A methionine at the very start of the target chain marks this site, beside a patch of strands rich in valine, isoleucine and leucine. The target is the cyanophage baseplate Pam3 plug gp18 domain-containing protein from Alcaligenaceae, possibly just one domain of it, and our binder is a nanobody. Nothing here is measured: the structures and the effects on binding are all computational predictions.

Here is the target: MIEITLKAGSANAHQRFTQRLGDNLLEFRVNYLAYQEVPLWVLDIYRDGAPVALGLGLNSGAVMTEGYNLPDDIGRLIFVGAEATLDNLGKDNHLVWLPA

And here is the starting nanobody: QVQLQESGGGLVQPGGSLRLSCAASGLTSSAYILGWFRQAPGKEREFVAMIFLQTGVTDYADSVKGRFTISRDNGKNTVYLQMDSLKPEDTAVYYCAAWSPGKYDYYNANTVDSWGQGTQVTVSS

Predicted structure:
Amino acid sequence: MIEITLKAGSANAHQRFTQRLGDNLLEFRVNYLAYQEVPLWVLDIYRDGAPVALGLGLNSGAVMTEGYNLPDDIGRLIFVGAEATLDNLGKDNHLVWLPA
Amino acid sequence: QVQLQESGGGLVQPGGSLRLSCAASGLTSSAYILGWFRQAPGKEREFVAMIFLQTGVTDYADSVKGRFTISRDNGKNTVYLQMDSLKPEDTAVYYCAAWSPGKYDYYNANTVDSWGQGTQVTVSS
Repeated sequence: MIEITLKAGSANAHQRFTQRLGDNLLEFRVNYLAYQEVPLWVLDIYRDGAPVALGLGLNSGAVMTEGYNLPDDIGRLIFVGAEATLDNLGKDNHLVWLPA
Repeated sequence: QVQLQESGGGLVQPGGSLRLSCAASGLTSSAYILGWFRQAPGKEREFVAMIFLQTGVTDYADSVKGRFTISRDNGKNTVYLQMDSLKPEDTAVYYCAAWSPGKYDYYNANTVDSWGQGTQVTVSS
């Protein structure tokens, strides 16, 4: 099990990093969408330059892999803790990966 | 302070079933993991099962997969371990465990922040 580090604040409102999860090297793009009616943090996931999952809301209690036809070897991705705000991301909440 | 109280241990025949309960109090976040370890005589505590309280996501030790089920009661901060198809090698003291938010290496007993007092499970003819 791995906690994926997320950074809060306007300086990190558009963050991008690679993360190895099991045998997969993935690119995570995390963006704060201030222009939405309800502002939110959104996760996009790429593998080898191709999208794996786009537009995943970082909502408190989300099981982000539930209900999606993701590749079986990705595992489970959950977001737990307090509702995410611009300033509390990765501080009061946690993006967590578990193997399949 | 997180406090944990187990119940439901006892003596059962091989192939039988037991249900353990753990009532938790003092949880300060929705991001806690609750779970179970067990300790057989002369052995170290070993991971059995865990549940993320907020999401219901679970994991199990390979030795209990398909036989044990962890679950939680809605809104009461109580978790259950349903143990089916019990074997003599399941004989142990079972401990409820709690992990603070951000401590997600749940296979490692040293990462547990709070323990219950334990409940004895004995599987014998």

We number sequentially along each chain, without an antibody scheme. At the outset, the binder's CDR2 lies across the strands, with Phe52 against the target's Met1, Ile78 and Leu98, while CDR3 reaches Met1, Glu3, His94, Val96 and Leu98. This design is our first running best, and every mutation is made in the binder.

## Positions 52, 58 and 106

We begin with asparagine in place of Phe52, arginine in place of Thr58 and phenylalanine in place of Tyr106. The predicted effect is strongly negative, and no reliable complex emerges. Both original rings rest on the target's Met1 and Leu98, while Thr58 hydrogen bonds through its backbone to the target's Arg76. Asparagine probably suits that greasy patch poorly, and arginine may repel Arg76, but this mutant cannot separate the causes.

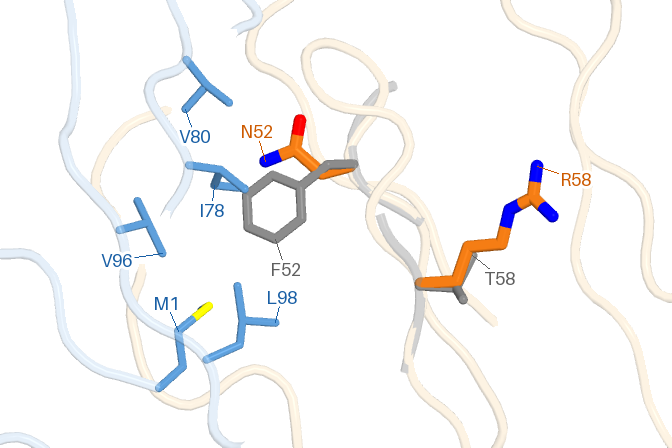
Asn52 and Arg58 laid onto the earlier pose with target Met1, Ile78 and Leu98, with old side chains gray, new ones orange and target residues blue. Throughout, dashed lines are the polar contacts of just the one model drawn; the text follows the consensus of the predictions, so the two can differ.

## Positions 55 and 102

With glutamate in place of Thr55 and valine in place of Gly102, the mutant comes out far behind in the prediction. Its placement is uncertain. Thr55 sits against the target's Gly61 and Val63, and Gly102 grazes Glu3 and His94. A charge on a nonpolar surface could be responsible, as could a stiffer CDR3.

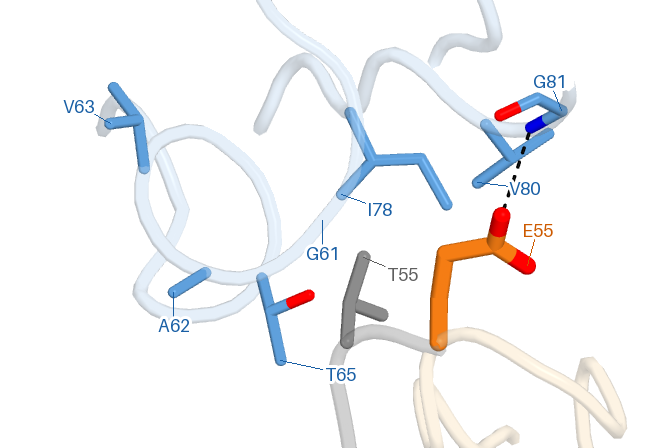
Glutamate in place of Thr55, with target Gly61, Val63 and Ile78.

## Position 33

Tryptophan in place of Ile33, in CDR1, is predicted to weaken binding greatly. The isoleucine only brushes the target's Met1, and the mutant has no dependable pose. Presumably there is too little room for a double ring.

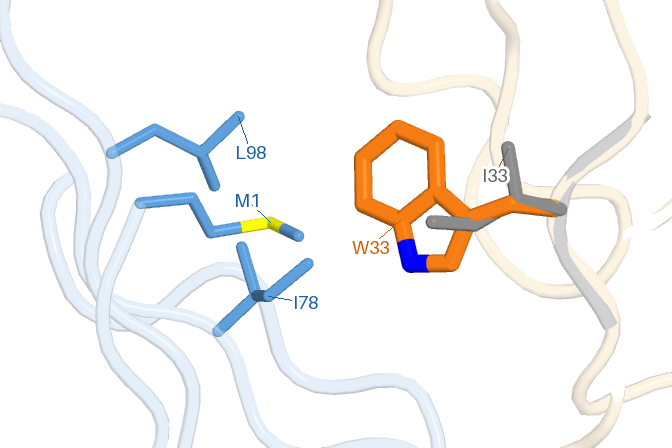
Trp33 laid onto the earlier pose, with target Met1, Ile78 and Leu98.

## Valine at 54

Valine in place of Gln54 is far inferior by the score. The glutamine hydrogen bonds to the target's Ser60 and the backbone of Gly81 while lying against Gly61 and Val80. Valine's side chain can make neither bond, which may be why the model finds no convincing complex.

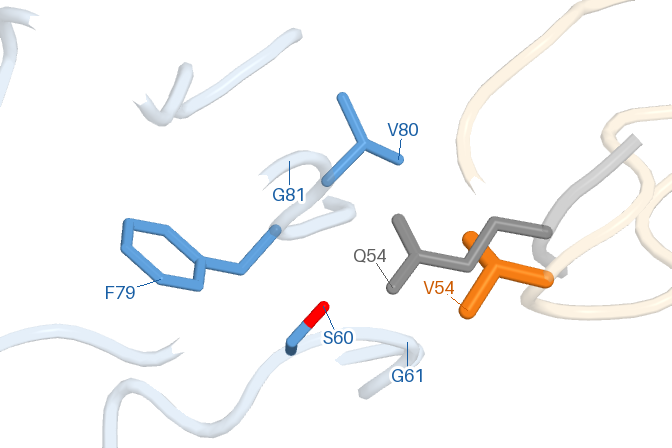
Valine in place of Gln54, with target Ser60, Gly61, Val80 and Gly81.

## Asparagine at 54

For asparagine in place of Gln54, the predicted effect is also strongly negative, again without a trustworthy pose. The amide survives, on a side chain one carbon shorter. Together, the two mutants suggest that bridging the target's Ser60 and Gly81 takes both glutamine's polar tip and its reach.

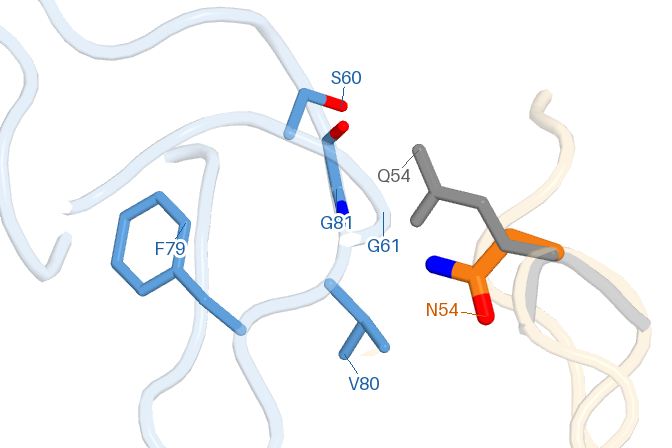
Asn54 laid onto the earlier pose, with target Ser60, Gly61 and Gly81.

## Position 59

Tyrosine in place of Asp59 comes out behind in the prediction. The aspartate just reaches the target's Arg76, whereas the ring settles on the target's Pro99. Meanwhile, binder Thr55 loses target Val63, and binder Tyr106 loses target Leu98. The new contact apparently fails to repay those losses and the removal of a negative charge near arginine.

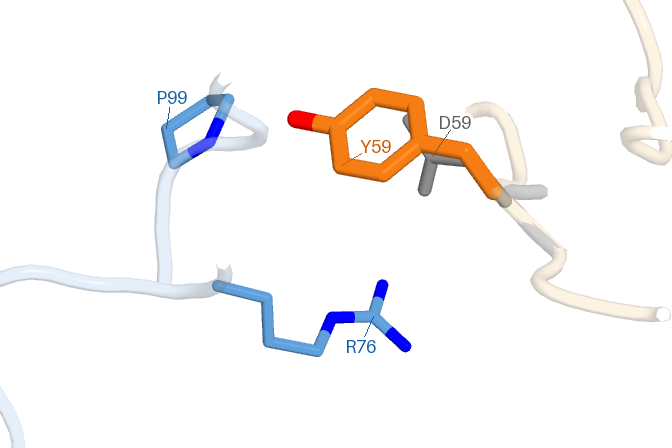
Tyrosine in place of Asp59, with target Arg76 and Pro99.

## Positions 30, 58 and 106

Now take threonine in place of Ser30, serine in place of Thr58 and phenylalanine in place of Tyr106. The predicted effect is about neutral, so the starting design stays. These conservative changes preserve, respectively, a light touch on the target's Gly81, the backbone bond to Arg76 and the packing on Met1 and Leu98. Since Phe106 is tolerated here, our first mutant more likely suffered from position 52 or 58.

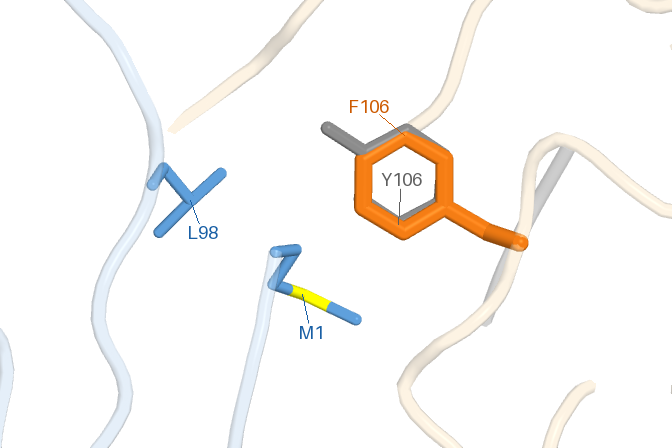
Phenylalanine in place of Tyr106, with target Met1 and Leu98.

## Proline at 104

Proline in place of Tyr104 is roughly level by the score, and we leave it behind. The tyrosine covers the target's Met1, Glu3, His94 and Val96, while proline only skims Met1. For all its contacts, the ring seems to contribute little on balance.

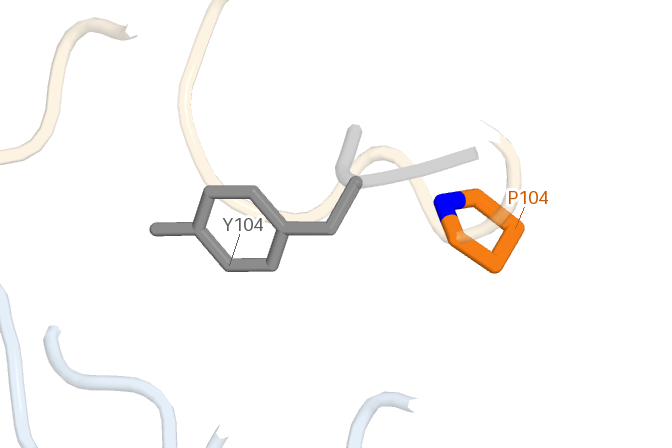
Proline in place of Tyr104, with the old binder laid onto the new pose and no target residue near enough to draw.

## Glycine at 104

Glycine in place of Tyr104 is predicted to strengthen binding, and this mutant becomes the running best. The glycine makes no lasting contact, and binder Tyr106 lets go of target Leu98. However, binder Met50 now packs on target Met1, binder Asp59 meets target Leu98, and the backbone of binder Gly102 hydrogen bonds to target Glu3. Proline also removes the ring without this benefit, so glycine's flexibility may be what lets the loop resettle.

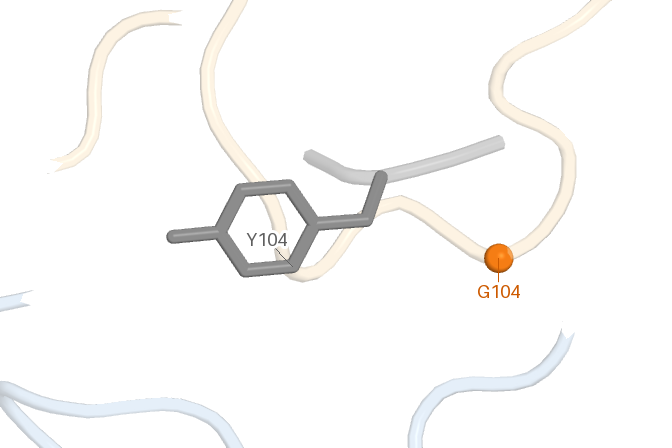
Glycine in place of Tyr104, with the old binder laid onto the new pose and no target residue near enough to draw.

## Position 103

Arginine in place of Lys103 leaves predicted binding essentially unchanged and is not kept. Both side chains are long and positive, and neither steadily engages the target.

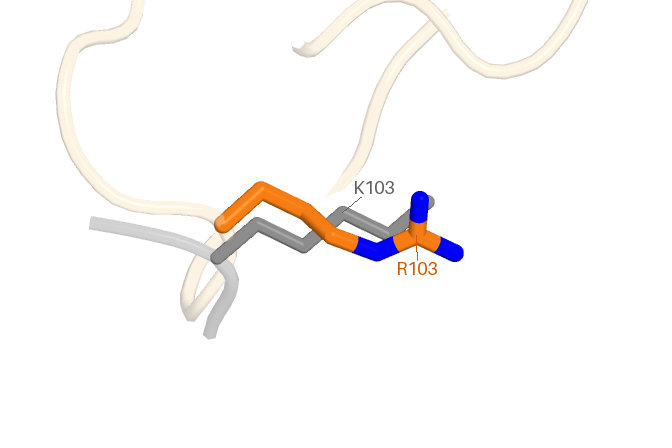
Arginine in place of Lys103, with no target residue near enough to draw.

## Positions 103 and 106

Arginine in place of Lys103, together with glycine in place of Tyr106, comes out ahead in the prediction. Both mutations enter the running best. Tyr106 has been packing on the target's Met1 and hydrogen bonding to Glu3, whereas glycine only brushes Met1. Binder Ile33 gains target Met1 and binder Pro101 gains target Val96, although binder Val57 loses target Leu98.

Arg103 still has no steady contact and is neutral alone, which points to the glycine, at least in this pairing. Removing the ring may let other residues close around the methionine.

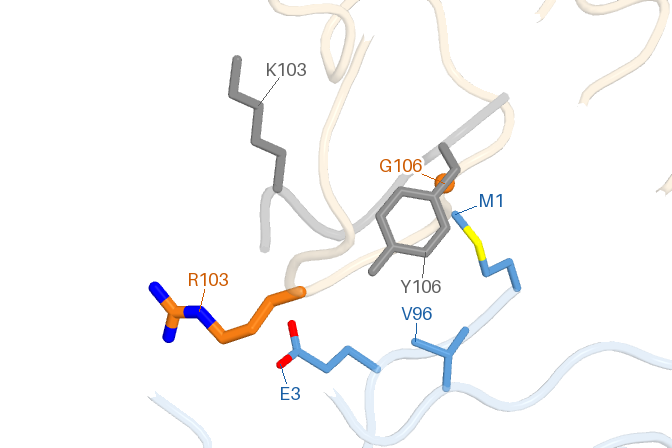
Gly106 and Arg103 replacing tyrosine and lysine, with target Met1, Glu3 and Val96.

## Positions 30, 55 and 101

Next come glycine in place of Ser30, isoleucine in place of Thr55 and asparagine in place of Pro101. The mutant is far inferior by the score. Position 30 gives up a hydrogen bond to the backbone of the target's Gly81, and position 101 keeps target His94 but loses Val96. Ile55 trades the target's Val63 for Ile78 and Val80.

Although binder Arg103 picks up target Glu3, the binder's Phe52, Gln54 and Val57 each lose a contact. CDR2 may be nudged out of position, but no single mutation can be blamed.

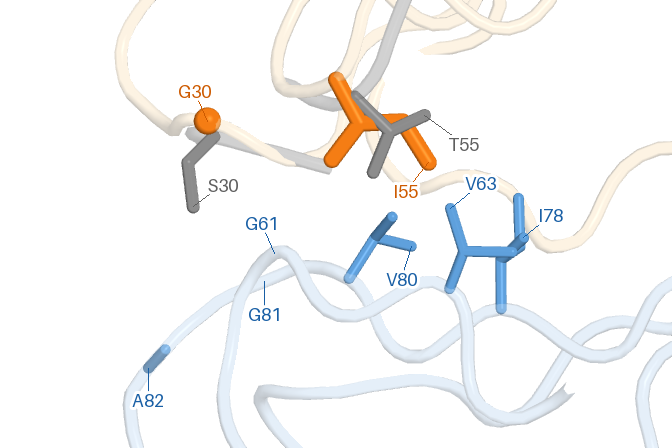
Ile55 and Gly30 replacing threonine and serine, with target Gly61, Val63, Ile78, Val80 and Gly81.

## Positions 50, 52 and 102

Threonine in place of Met50, valine in place of Phe52 and lysine in place of Gly102 are together predicted to weaken binding sharply. Phe52 spans the target's Met1, Ile78, Val80, Val96 and Leu98, of which valine reaches only Ile78. Thr50 hardly meets Met1, while Lys102 still bonds to target Glu3, backbone to backbone. Thinner hydrophobic packing is the likeliest explanation, though the mutations are not tested apart.

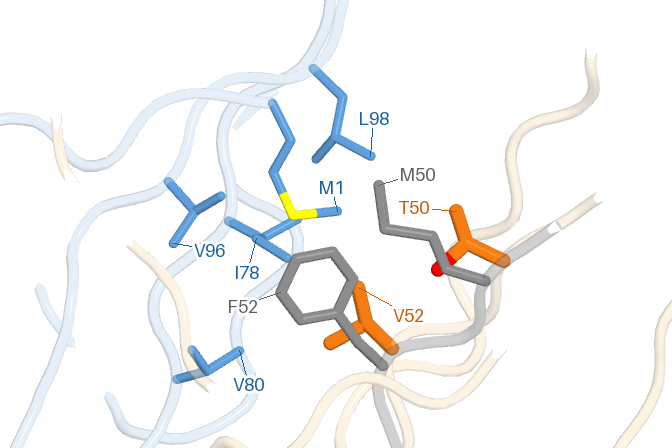
Val52 and Thr50 replacing phenylalanine and methionine, with target Met1, Ile78, Val96 and Leu98.

## Positions 30 and 31

With leucine in place of Ser30 and serine in place of Ala31, the prediction is close to a tie. Leucine packs on the target's Gly81 where serine made a hydrogen bond, and position 31 stays against target Val80. This edge of the interface seems forgiving, and the running best stands.

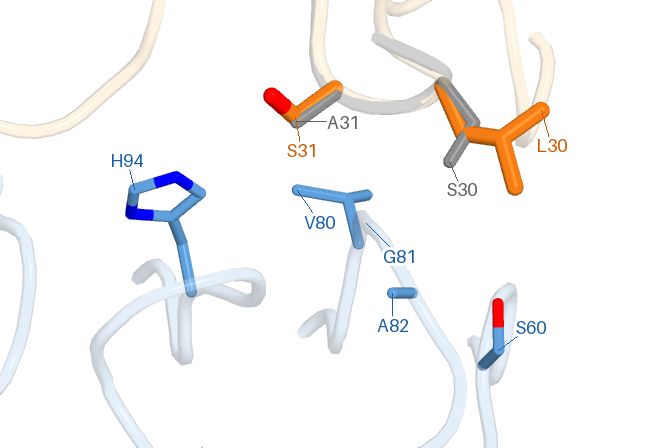
Leu30 and Ser31 replacing serine and alanine, with target Val80 and Gly81.

## Position 100

Leucine in place of Ser100 has no clear predicted effect and is not kept. Neither residue holds a contact with the target. Binder Arg103 gains a hydrogen bond to target Thr5, but binder Asp59 loses target Leu98 and binder Gly102 loses its bond to target Glu3, so the shifts may cancel.

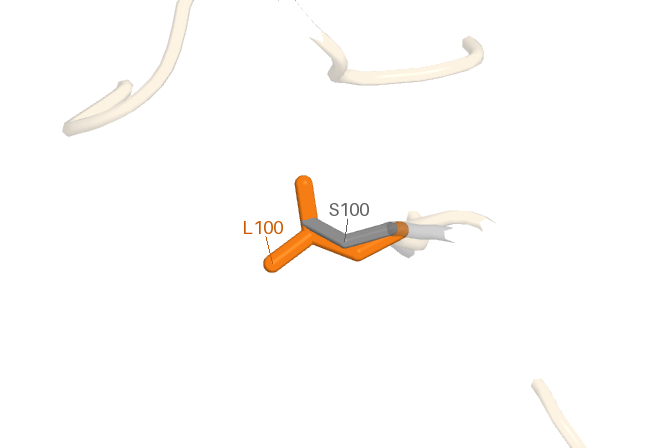
Leucine in place of Ser100, with no target residue near enough to draw.

## Positions 99, 100 and 108

Arginine in place of Trp99, leucine in place of Ser100 and leucine in place of Asn108 give a mutant that is superior by the score. All three join the running best. Where tryptophan grazed the target's Met1, arginine forms a salt bridge with Glu3. The backbone of binder Arg103 also bonds to that glutamate, and binder Asp105 packs on target Ile2. Across the site, the binder's Ser30 releases target Gly81, and Gln54 takes over target Val80 from the binder's Ala31 and Phe52.

Neither leucine steadily touches the target, and Leu100 is neutral alone. The salt bridge is therefore an attractive explanation, although we cannot exclude a contribution from the leucines.

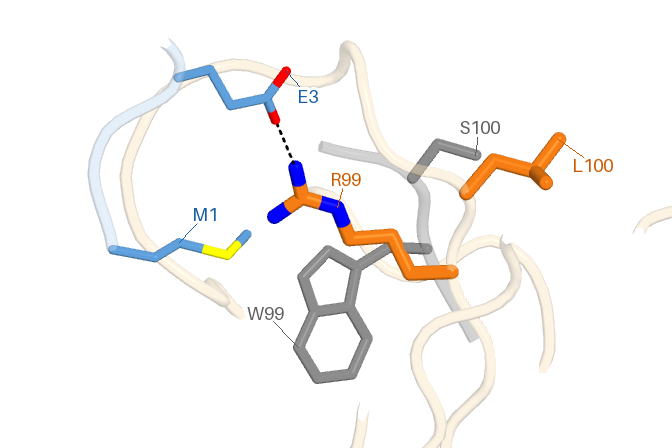
Arg99 and Leu100 replacing tryptophan and serine, with target Met1 and Glu3.

## Positions 50, 52 and 99

For isoleucine in place of Met50, valine in place of Phe52 and glycine in place of Arg99, the predicted effect is negative. Ile50 only skims the target's Met1 and Leu98, Val52 again holds just Ile78, and the salt bridge to target Glu3 disappears. Binder Ser30 and Ala31 recover their contacts and binder Pro101 packs on target Val96, apparently too little to offset the combined loss of packing and charge pairing.

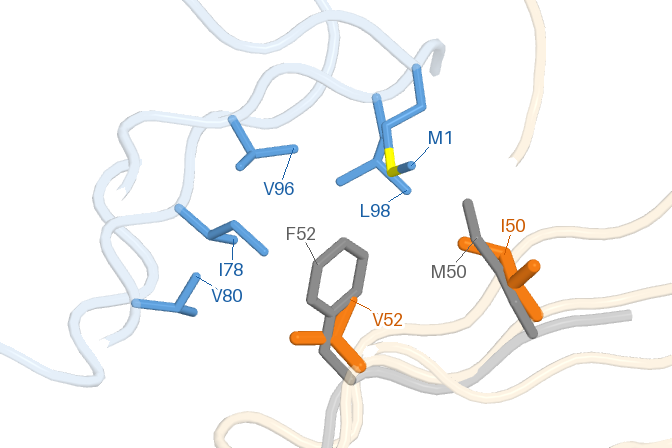
Val52 and Ile50 replacing phenylalanine and methionine, with target Met1, Ile78, Val96 and Leu98.

## Positions 55, 99 and 103

Tyrosine in place of Thr55, glutamate in place of Arg99 and serine in place of Arg103 put the mutant far behind in the prediction. No credible pose remains. Tyrosine may crowd the target's Gly61 and Val63, and glutamate would repel the target's Glu3 where arginine paired with it. Arg103 bonds to Glu3 through its backbone, so the effect of serine is harder to judge.

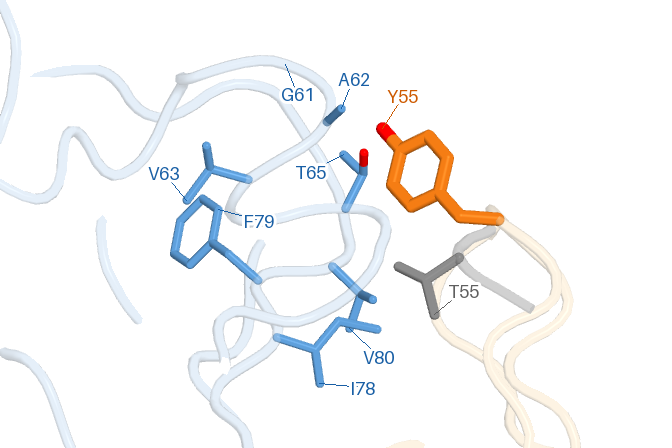
Tyrosine in place of Thr55, with target Gly61, Val63 and Ile78.

## What the target wants

The best design overall carries Arg99, Leu100, Arg103, Gly104, Gly106 and Leu108, all in CDR3. It comes out far ahead of the start in the prediction, with a confidently modelled interface.

Its sequence is: QVQLQESGGGLVQPGGSLRLSCAASGLTSSAYILGWFRQAPGKEREFVAMIFLQTGVTDYADSVKGRFTISRDNGKNTVYLQMDSLKPEDTAVYYCAARLPGRGDGYLANTVDSWGQGTQVTVSS

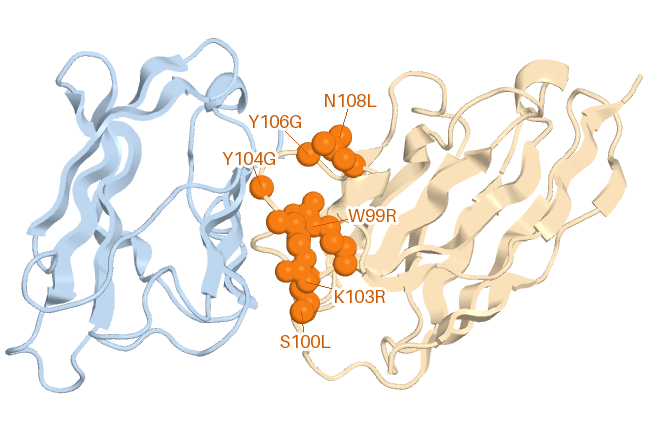
The whole final complex, with the target pale blue, the binder pale orange and side chains that differ from the start as orange spheres.

The predictions favor a hydrophobic center, with binder Phe52 across the target's Met1, Ile78, Val96 and Leu98, and binder Ile33 and Met50 also against Met1. Around it, they favor glutamine at 54 to reach the target's Ser60 and Gly81, a compact threonine at 55 over Gly61 and Val63, and aspartate at 59, which now forms a salt bridge with target Arg76.

In CDR3, they favor glycines at 104 and 106 and, probably, a positive side chain at 99 facing the target's Glu3. The loop then grips the start of the target chain, with the backbones of binder Gly102 and Arg103 bonding to Glu3 and that of Gly106 bonding to Met1.

They argue against tryptophan at 33, a shorter side chain at 54 and tyrosine at 59. On the weaker evidence of combined mutations, they also disfavor shrinking Phe52 or Met50, enlarging Thr55, or placing a negative charge opposite the target's Glu3.